Researcher: The target is the DUF1801 domain-containing protein from Agromyces mariniharenae.

Target sequence: MGEMSDYIAGLEEPERDLIERIRARAVSLVPEAVEGVSYGMPALRYRDSPLLSLMSTKDHIGLYPFSPEVVSSVQGELEGWSWSKGTIRFTPEHPLPESLVDRIILLRRDQIDAAKKR

Starting minibinder: MESKEARLLKRFFSYFEKLIDIIFNDPEANKKKLRKIYKKLKKVYKKLKDNRHIRKFDQYFLQFLKEFLKEN

The predicted pose of the binder on its target:
């Protein structure tokens, strides 16, 4: 059982189910990703770099792609959602579209691959 | 009517996300700001330490910040 799965297991519904579905989708898209801790956050890690974290904050779910550049790349699709340089915020009642979540994950994966050169 | 615990949780997560924004953007250039916000986060944490969702932050995030700010 990994650190991100352990964090998710302690959450209340409906946040637990939504965050777990995104975690599972991220692993499906990036099978090499492993659970760990990054910057003190339960996270998926890819090629020794942080890929994705999600956390419930009671007011919202925070999605943390560990990259201001990734957030900036998708900000045109975030009308209706709150965001900042390191955080995209959503709720179970107003979730991010699945295709947008996929794109965020893959942009971060591609950024990590580019930084590793091969 | 919002409870005292709910207000404190909102403050805690507000500080958490401000710290996250600095950590992912330029943490070394902003260490003084990190220290200021970390001190505020700890004060709110003390009032919430028995909350089960906040106890996981003590294990990971607060420990990370303590080490990061001490070791420069």
């Amino acid at each position: 059982m990994g650190e991100m799965s352990d964090y998710i297991a302690g959450l209340e519904e409906p946040e637990r189910d939504l965050i777990e579905r995104i975690r599972a989708r991220a692993v499906s898209l990036v099978p090499e990703a492993v659970e760990g801790v990054s910057y003190g956050m339960p996270a998926l890690r890819y090629r020794d770099s942080p890929l994705l974290s999600l956390m419930s904050t009671k007011d919202h779910i925070g999605l943390y792609p560990f990259s201001p550049e990734v957030v900036s790349s998708v900000q045109g699709e975030l009308e209706g959602w709150s965001w900042s340089k390191g955080t995209i915020r959503f709720t179970p009642e107003h979730p991010l579209p699945e295709s947008l979540v996929d794109r965020i994950i893959l942009l971060r994966r591609d950024q990590i691959d580019a930084a590793k050169k091969r | 009517m919002e409870s005292k615990e709910a207000r404190l949780l909102k403050r805690f997560f507000s500080y958490f996300e401000k710290l996250i924004d600095i950590i992912f953007n330029d943490p070394e250039a902003n260490k003084k700001k990190l220290r200021k916000i970390y001190k505020k986060l700890k004060k709110v944490y003390k009032k919430l330490k028995d909350n089960r969702h906040i106890r996981k932050f003590d294990q990971y995030f607060l420990q990370f910040l303590k080490e990061f700010l001490k070791e420069n």

Modeller: All structures and binding effects here are computed predictions, with nothing measured.

Researcher: What does K10R do to the binder? Its Lys10 rests against target Asp59.

Modeller: The replacement is predicted to be tolerated, without a gain, and is not kept. Arg10 forms a salt bridge with target Asp59, but exchanging one positive side chain for another probably adds little.

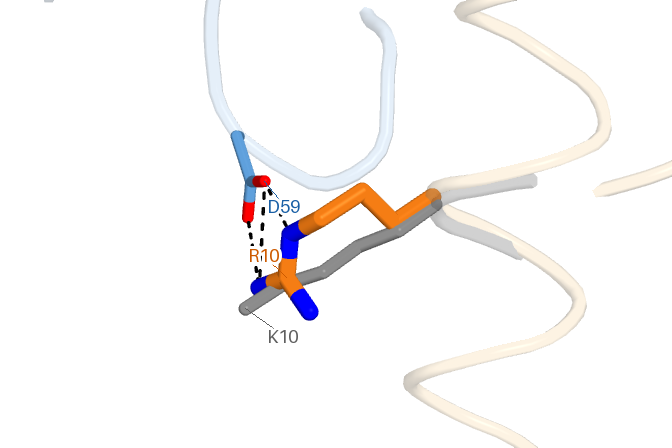
K10R beside target Asp59, with the old side chain gray, the new one orange and target residues blue. These views use one predicted model apiece and draw its polar contacts as dashes; the text counts only contacts that most of the models share.

Researcher: And F24L? Binder Phe24 touches target Tyr39, Phe66 and Pro68.

Modeller: Predicted affinity falls, so Phe24 stays. Leucine still meets target Tyr39 and Phe66 but trades Pro68 for Gly86, which may offer less nonpolar surface.

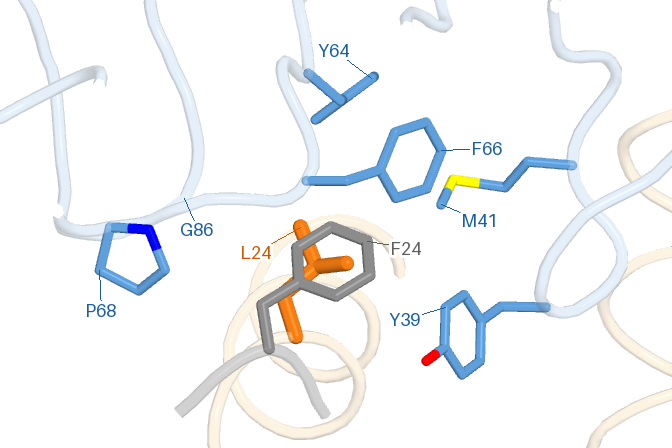
F24L among target Tyr39, Phe66, Pro68 and Gly86.

Researcher: What about K10R+N51S+R55S? Binder Lys10 meets target Asp59, while Asn51 and Arg55, in a binder loop, make no lasting contact.

Modeller: This design is predicted to improve binding and becomes the current lead. Arg10 pairs with target Asp59, Ser55 touches target Tyr7, and Ser51 stays free. Binder Phe57 also gains target Glu3. Since K10R alone changes little, the loop replacements probably contribute, though neither is isolated.

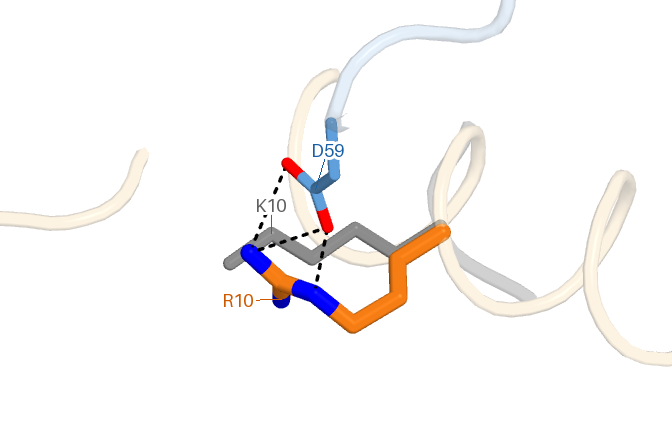
K10R beside target Asp59.

Researcher: Binder Arg52, in that loop, forms a salt bridge with target Glu12. How does R52N fare?

Modeller: It is expected to reduce affinity and is dropped. The short, neutral asparagine no longer engages the target, suggesting that the charge pair matters.

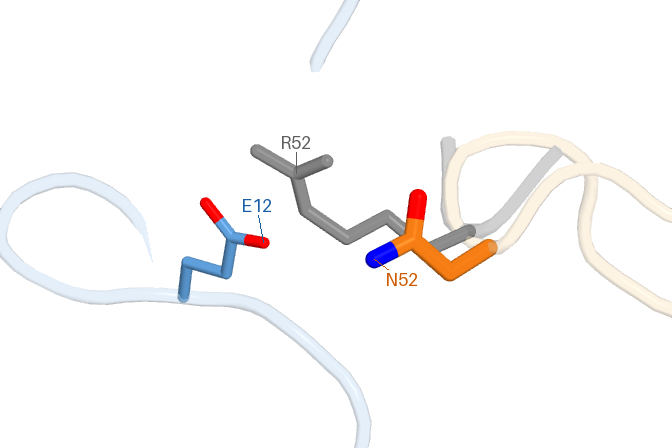
R52N near target Glu12.

Researcher: What of R10Y+F57I+Y60L? Binder Arg10 pairs with target Asp59. In the binder's third helix, Phe57 meets target Glu3, Tyr7 and Pro42, and Tyr60 meets target Gly40.

Modeller: The combination is predicted to be very damaging, so the current lead stands. Tyr10 touches target Asp59 without a salt bridge, Ile57 meets target Tyr7, Met41 and Pro42, and Leu60 only grazes target Gly40. The lost charge or either lost ring could be responsible.

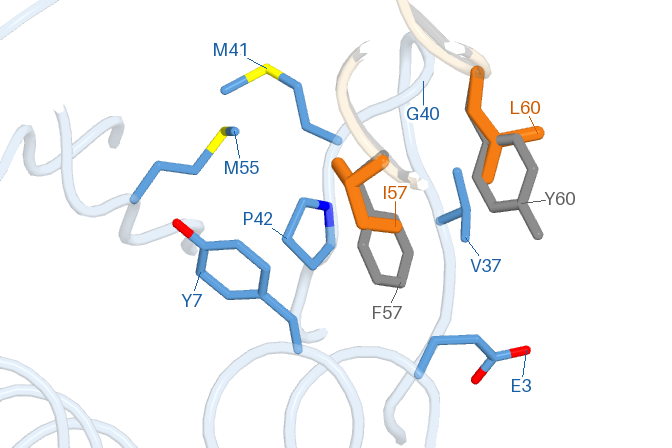
F57I+Y60L with target Glu3, Tyr7, Gly40, Met41 and Pro42.

Researcher: And I23L, where Ile23 in the binder's first helix lies against target Tyr39?

Modeller: That is predicted to boost binding and is carried forward. Leu23 touches the same tyrosine, so the contacts do not explain the gain. Leucine's greater preference for helices might help.

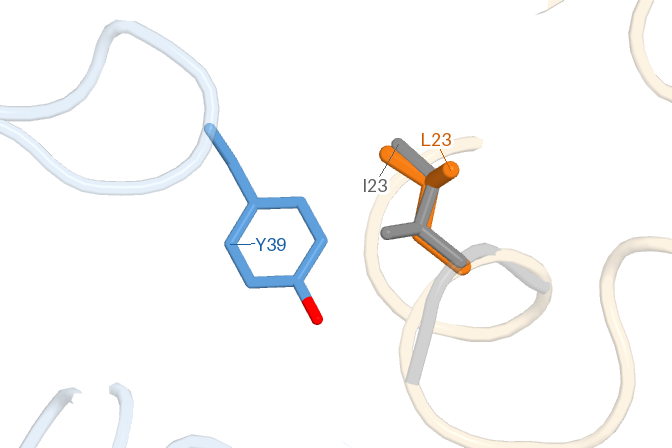
I23L beside target Tyr39.

Researcher: Binder Phe13, on the same helix, touches target Thr57. What happens with F13M?

Modeller: It is predicted to impair binding, and Phe13 remains. Met13 keeps that contact and binder Ala6 gains target Lys58, but packing is lost between binder Glu17 and target Tyr64, and between binder Ser55 and target Tyr7. The rigid ring may seat the binder better than flexible methionine does.

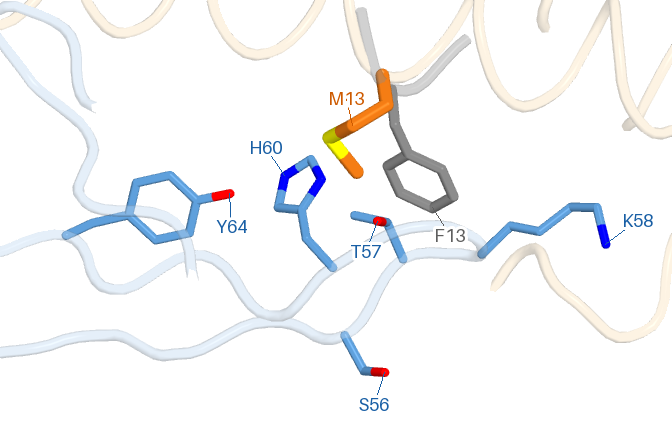
F13M with target Thr57, Lys58 and Tyr64.

Researcher: What about F61Q? Phe61, in the binder's third helix, only brushes target Tyr39, Gly40 and Met41.

Modeller: Predicted affinity falls sharply, so it is discarded. Gln61 hydrogen-bonds to the backbone of target Tyr39, but that probably cannot repay the cost of drawing a polar amide out of water and removing a hydrophobic ring.

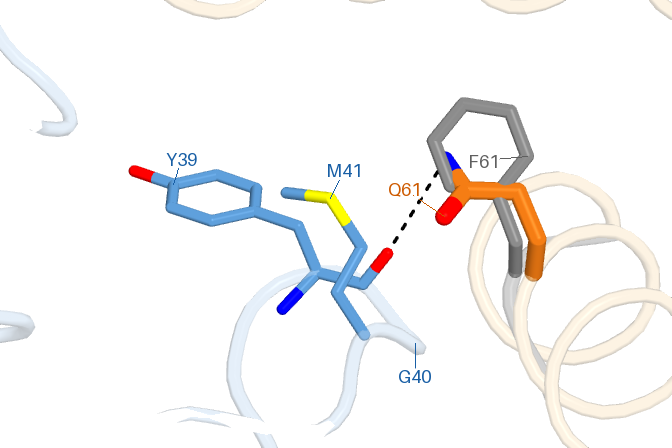
F61Q beside target Tyr39, Gly40 and Met41.

Researcher: And F24V? In the current lead, Phe24 ends the first helix against target Tyr39, Phe66 and Gly86.

Modeller: This is expected to enhance affinity, and Val24 is kept. It nestles against target Phe66 and Pro68. Valine gains the proline contact whereas leucine loses it, so fit there may matter more than size, although the surrounding binder also differs between those designs.

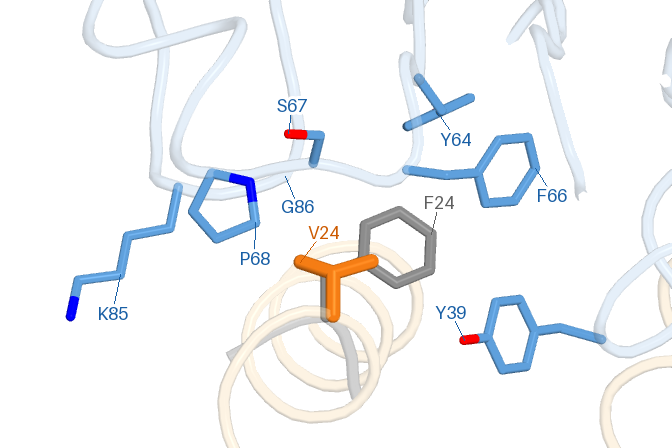
F24V among target Tyr39, Phe66, Pro68 and Gly86.

Researcher: How does K4L+P27D+Y60K do? Binder Lys4 and Pro27, in the first and second helices, have no regular target partner, and Tyr60 touches target Gly40.

Modeller: The design is predicted to diminish binding and is set aside. Leu4 and Asp27 stay off the target, and Lys60 scarcely reaches target Gly40. That weaker contact might matter, but so might effects on the binder's fold.

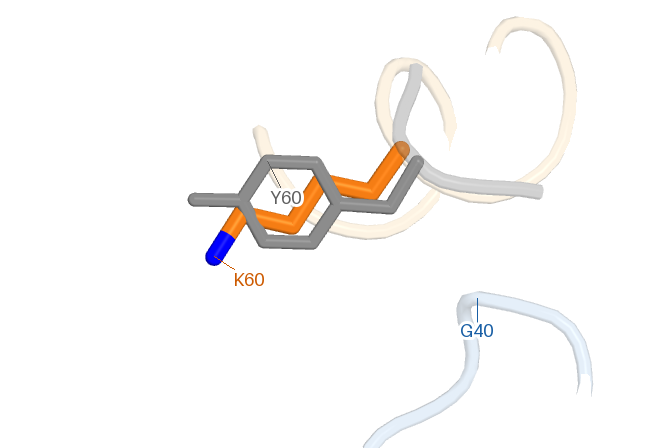
Y60K near target Gly40.

Researcher: What does F57Y do? Binder Phe57 sits against target Glu3, Tyr7 and Pro42.

Modeller: Here it is predicted to be severely damaging and is not adopted. The binder shifts, placing Tyr57 against target Gly10, Leu11 and Glu12. New contacts include a salt bridge from binder Asp58 to target Lys58. However, binder Arg52 loses its bridge to target Glu12, and binder Phe16 and Ser55 leave target Tyr64 and Tyr7, respectively. The penalty probably reflects this whole rearrangement.

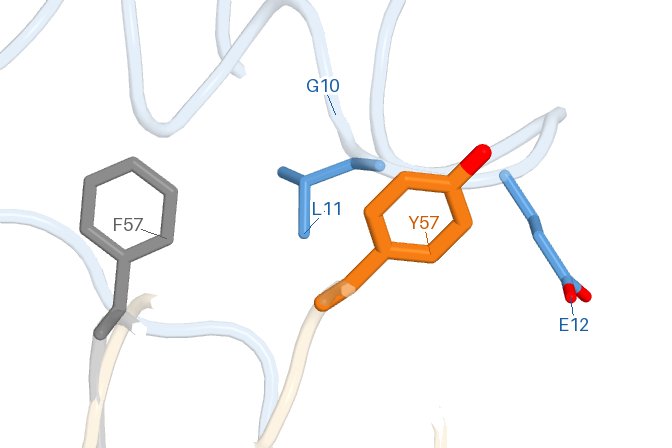
F57Y with target Gly10, Leu11 and Glu12, the old binder laid onto the new pose.

Researcher: And E17S? Glu17, in the binder's first helix, hydrogen-bonds to target His60 and Tyr64, touches Thr87 and forms a salt bridge with Arg89.

Modeller: It is expected to reduce affinity greatly, so Glu17 stays. Serine makes only a hydrogen bond to target Arg89, and contacts around binder Ser55 and Phe57 also change. Glutamate's reach and charge seem necessary to join this polar cluster.

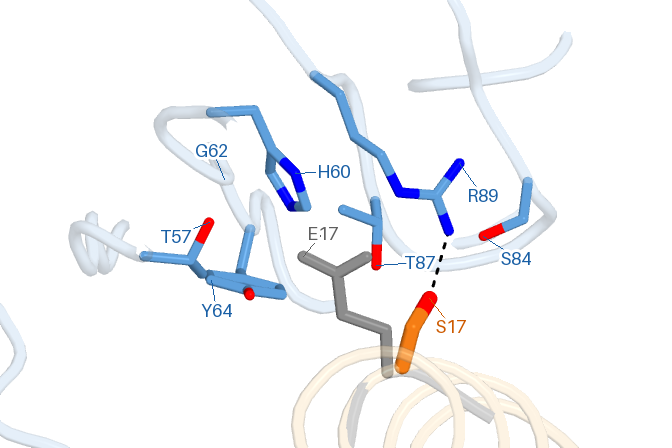
E17S among target His60, Tyr64, Thr87 and Arg89.

Researcher: What about K42V? Lys42, in the binder's second helix, does not engage the target.

Modeller: Predicted binding is essentially unchanged, and the current lead stands. Val42 is also away from the interface, which probably explains it.

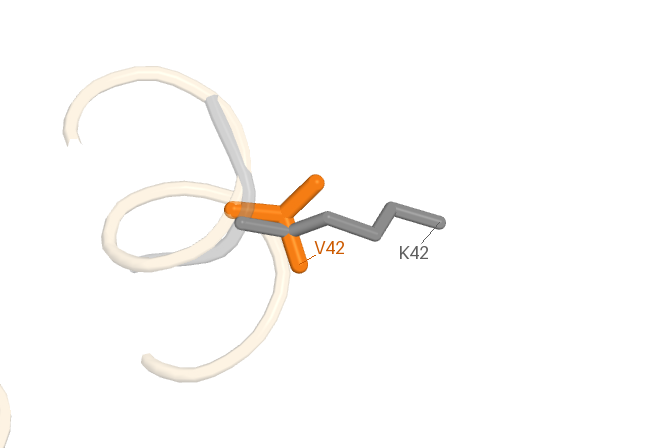
K42V, with no target residue close enough to draw.

Researcher: How about K31V+F57Y+D58N? Lys31, in the binder's second helix, has no target partner. Binder Phe57 meets target Glu3, Tyr7 and Pro42, and binder Asp58 grazes target Met55.

Modeller: Predicted affinity rises, making this the current lead. Tyr57 keeps the ring's contacts and adds hydrogen bonds to target Asp6 and the backbone of target Glu3. Val31 stays free, Asn58 still grazes target Met55, and binder Phe61 settles against target Met41. Since F57Y alone is predicted to be damaging, one or both companions apparently accommodate it. Perhaps neutralizing binder Asp58 disfavors the shifted pose, where it pairs with target Lys58.

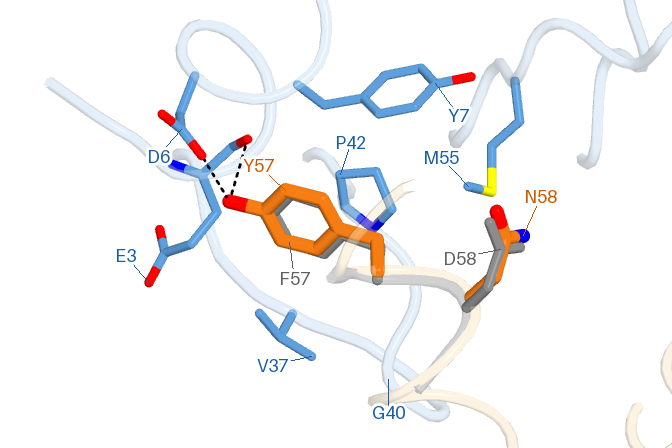
F57Y+D58N with target Glu3, Asp6, Tyr7, Pro42 and Met55.

Researcher: And Y60K alone, with binder Tyr60 lying against target Gly40?

Modeller: It is predicted to be tolerated, with no advantage, so Tyr60 remains. Lys60 keeps the glycine contact, though binder Phe61 loses target Tyr39. Lysine's long carbon chain may substitute for the ring in this setting.

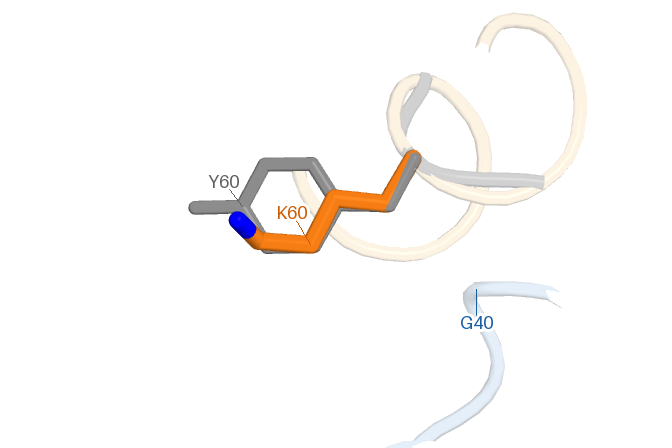
Y60K beside target Gly40.

Researcher: What does A6D+R52K+Y60K give? Binder Ala6, in the first helix, has no persistent contact, Arg52 pairs with target Glu12, and Tyr60 touches target Gly40.

Modeller: Predicted affinity holds about level, and the design is not adopted. Asp6 forms a salt bridge with target Lys58, Lys52 preserves the one with target Glu12, and Lys60 meets target Gly40. The extra charge pair may add little, or the effects may cancel.

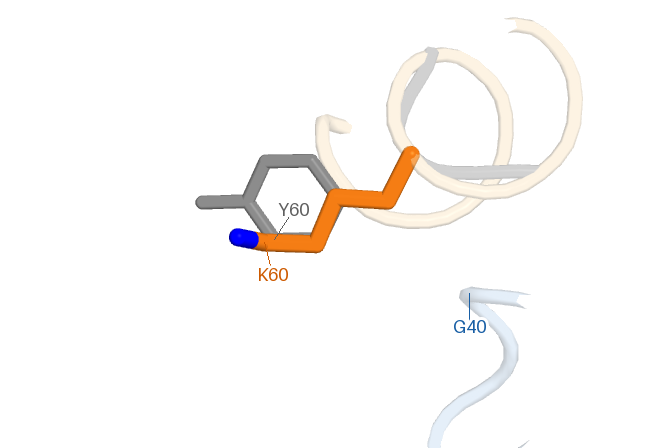
Y60K, from the combined replacements, beside target Gly40.

Researcher: Which design is best overall?

Modeller: The one carrying K10R+I23L+F24V+K31V+N51S+R55S+F57Y+D58N. It is predicted to bind far better than the start, with a confidently modelled interface.

Final sequence: MESKEARLLRRFFSYFEKLIDILVNDPEANVKKLRKIYKKLKKVYKKLKDSRHISKYNQYFLQFLKEFLKEN

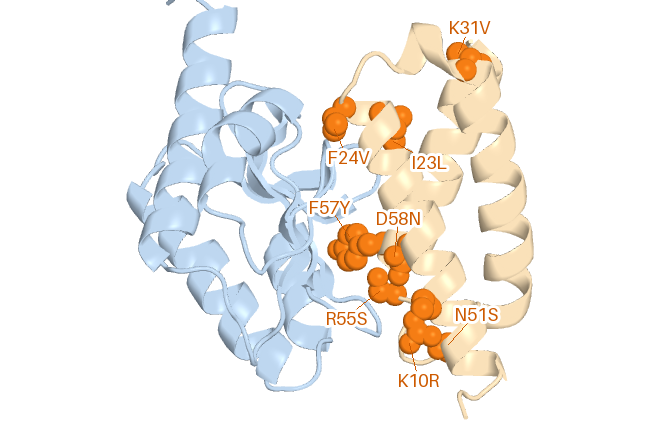
The final complex, with the target pale blue, the binder pale orange and side chains that differ from the start as orange spheres.

Researcher: What does this target want from a binder?

Modeller: On the binder's first helix, the predictions favor a long, acidic Glu17 facing target His60, Tyr64 and Arg89. Around it they favor hydrophobic side chains: Phe13 against target Thr57, Leu23 against target Tyr39, and compact Val24 against target Phe66 and Pro68. Binder Phe16 and Ile20 cover target Met41 and Tyr64, and binder Asp21 hydrogen-bonds to the target loop around Ser84, though these positions are not varied.

Further along the binder, they favor a positive residue at 52 for target Glu12, and Phe61 against target Tyr39 and Met41. Binder Tyr57 suits target Glu3 and Asp6 when accompanied by K31V+D58N. Binder positions 10, 42 and 60 allow some latitude.

The predictions argue against short neutral residues at binder positions 17 and 52, glutamine at 61, methionine at 13, leucine at 24, and F57Y on its own.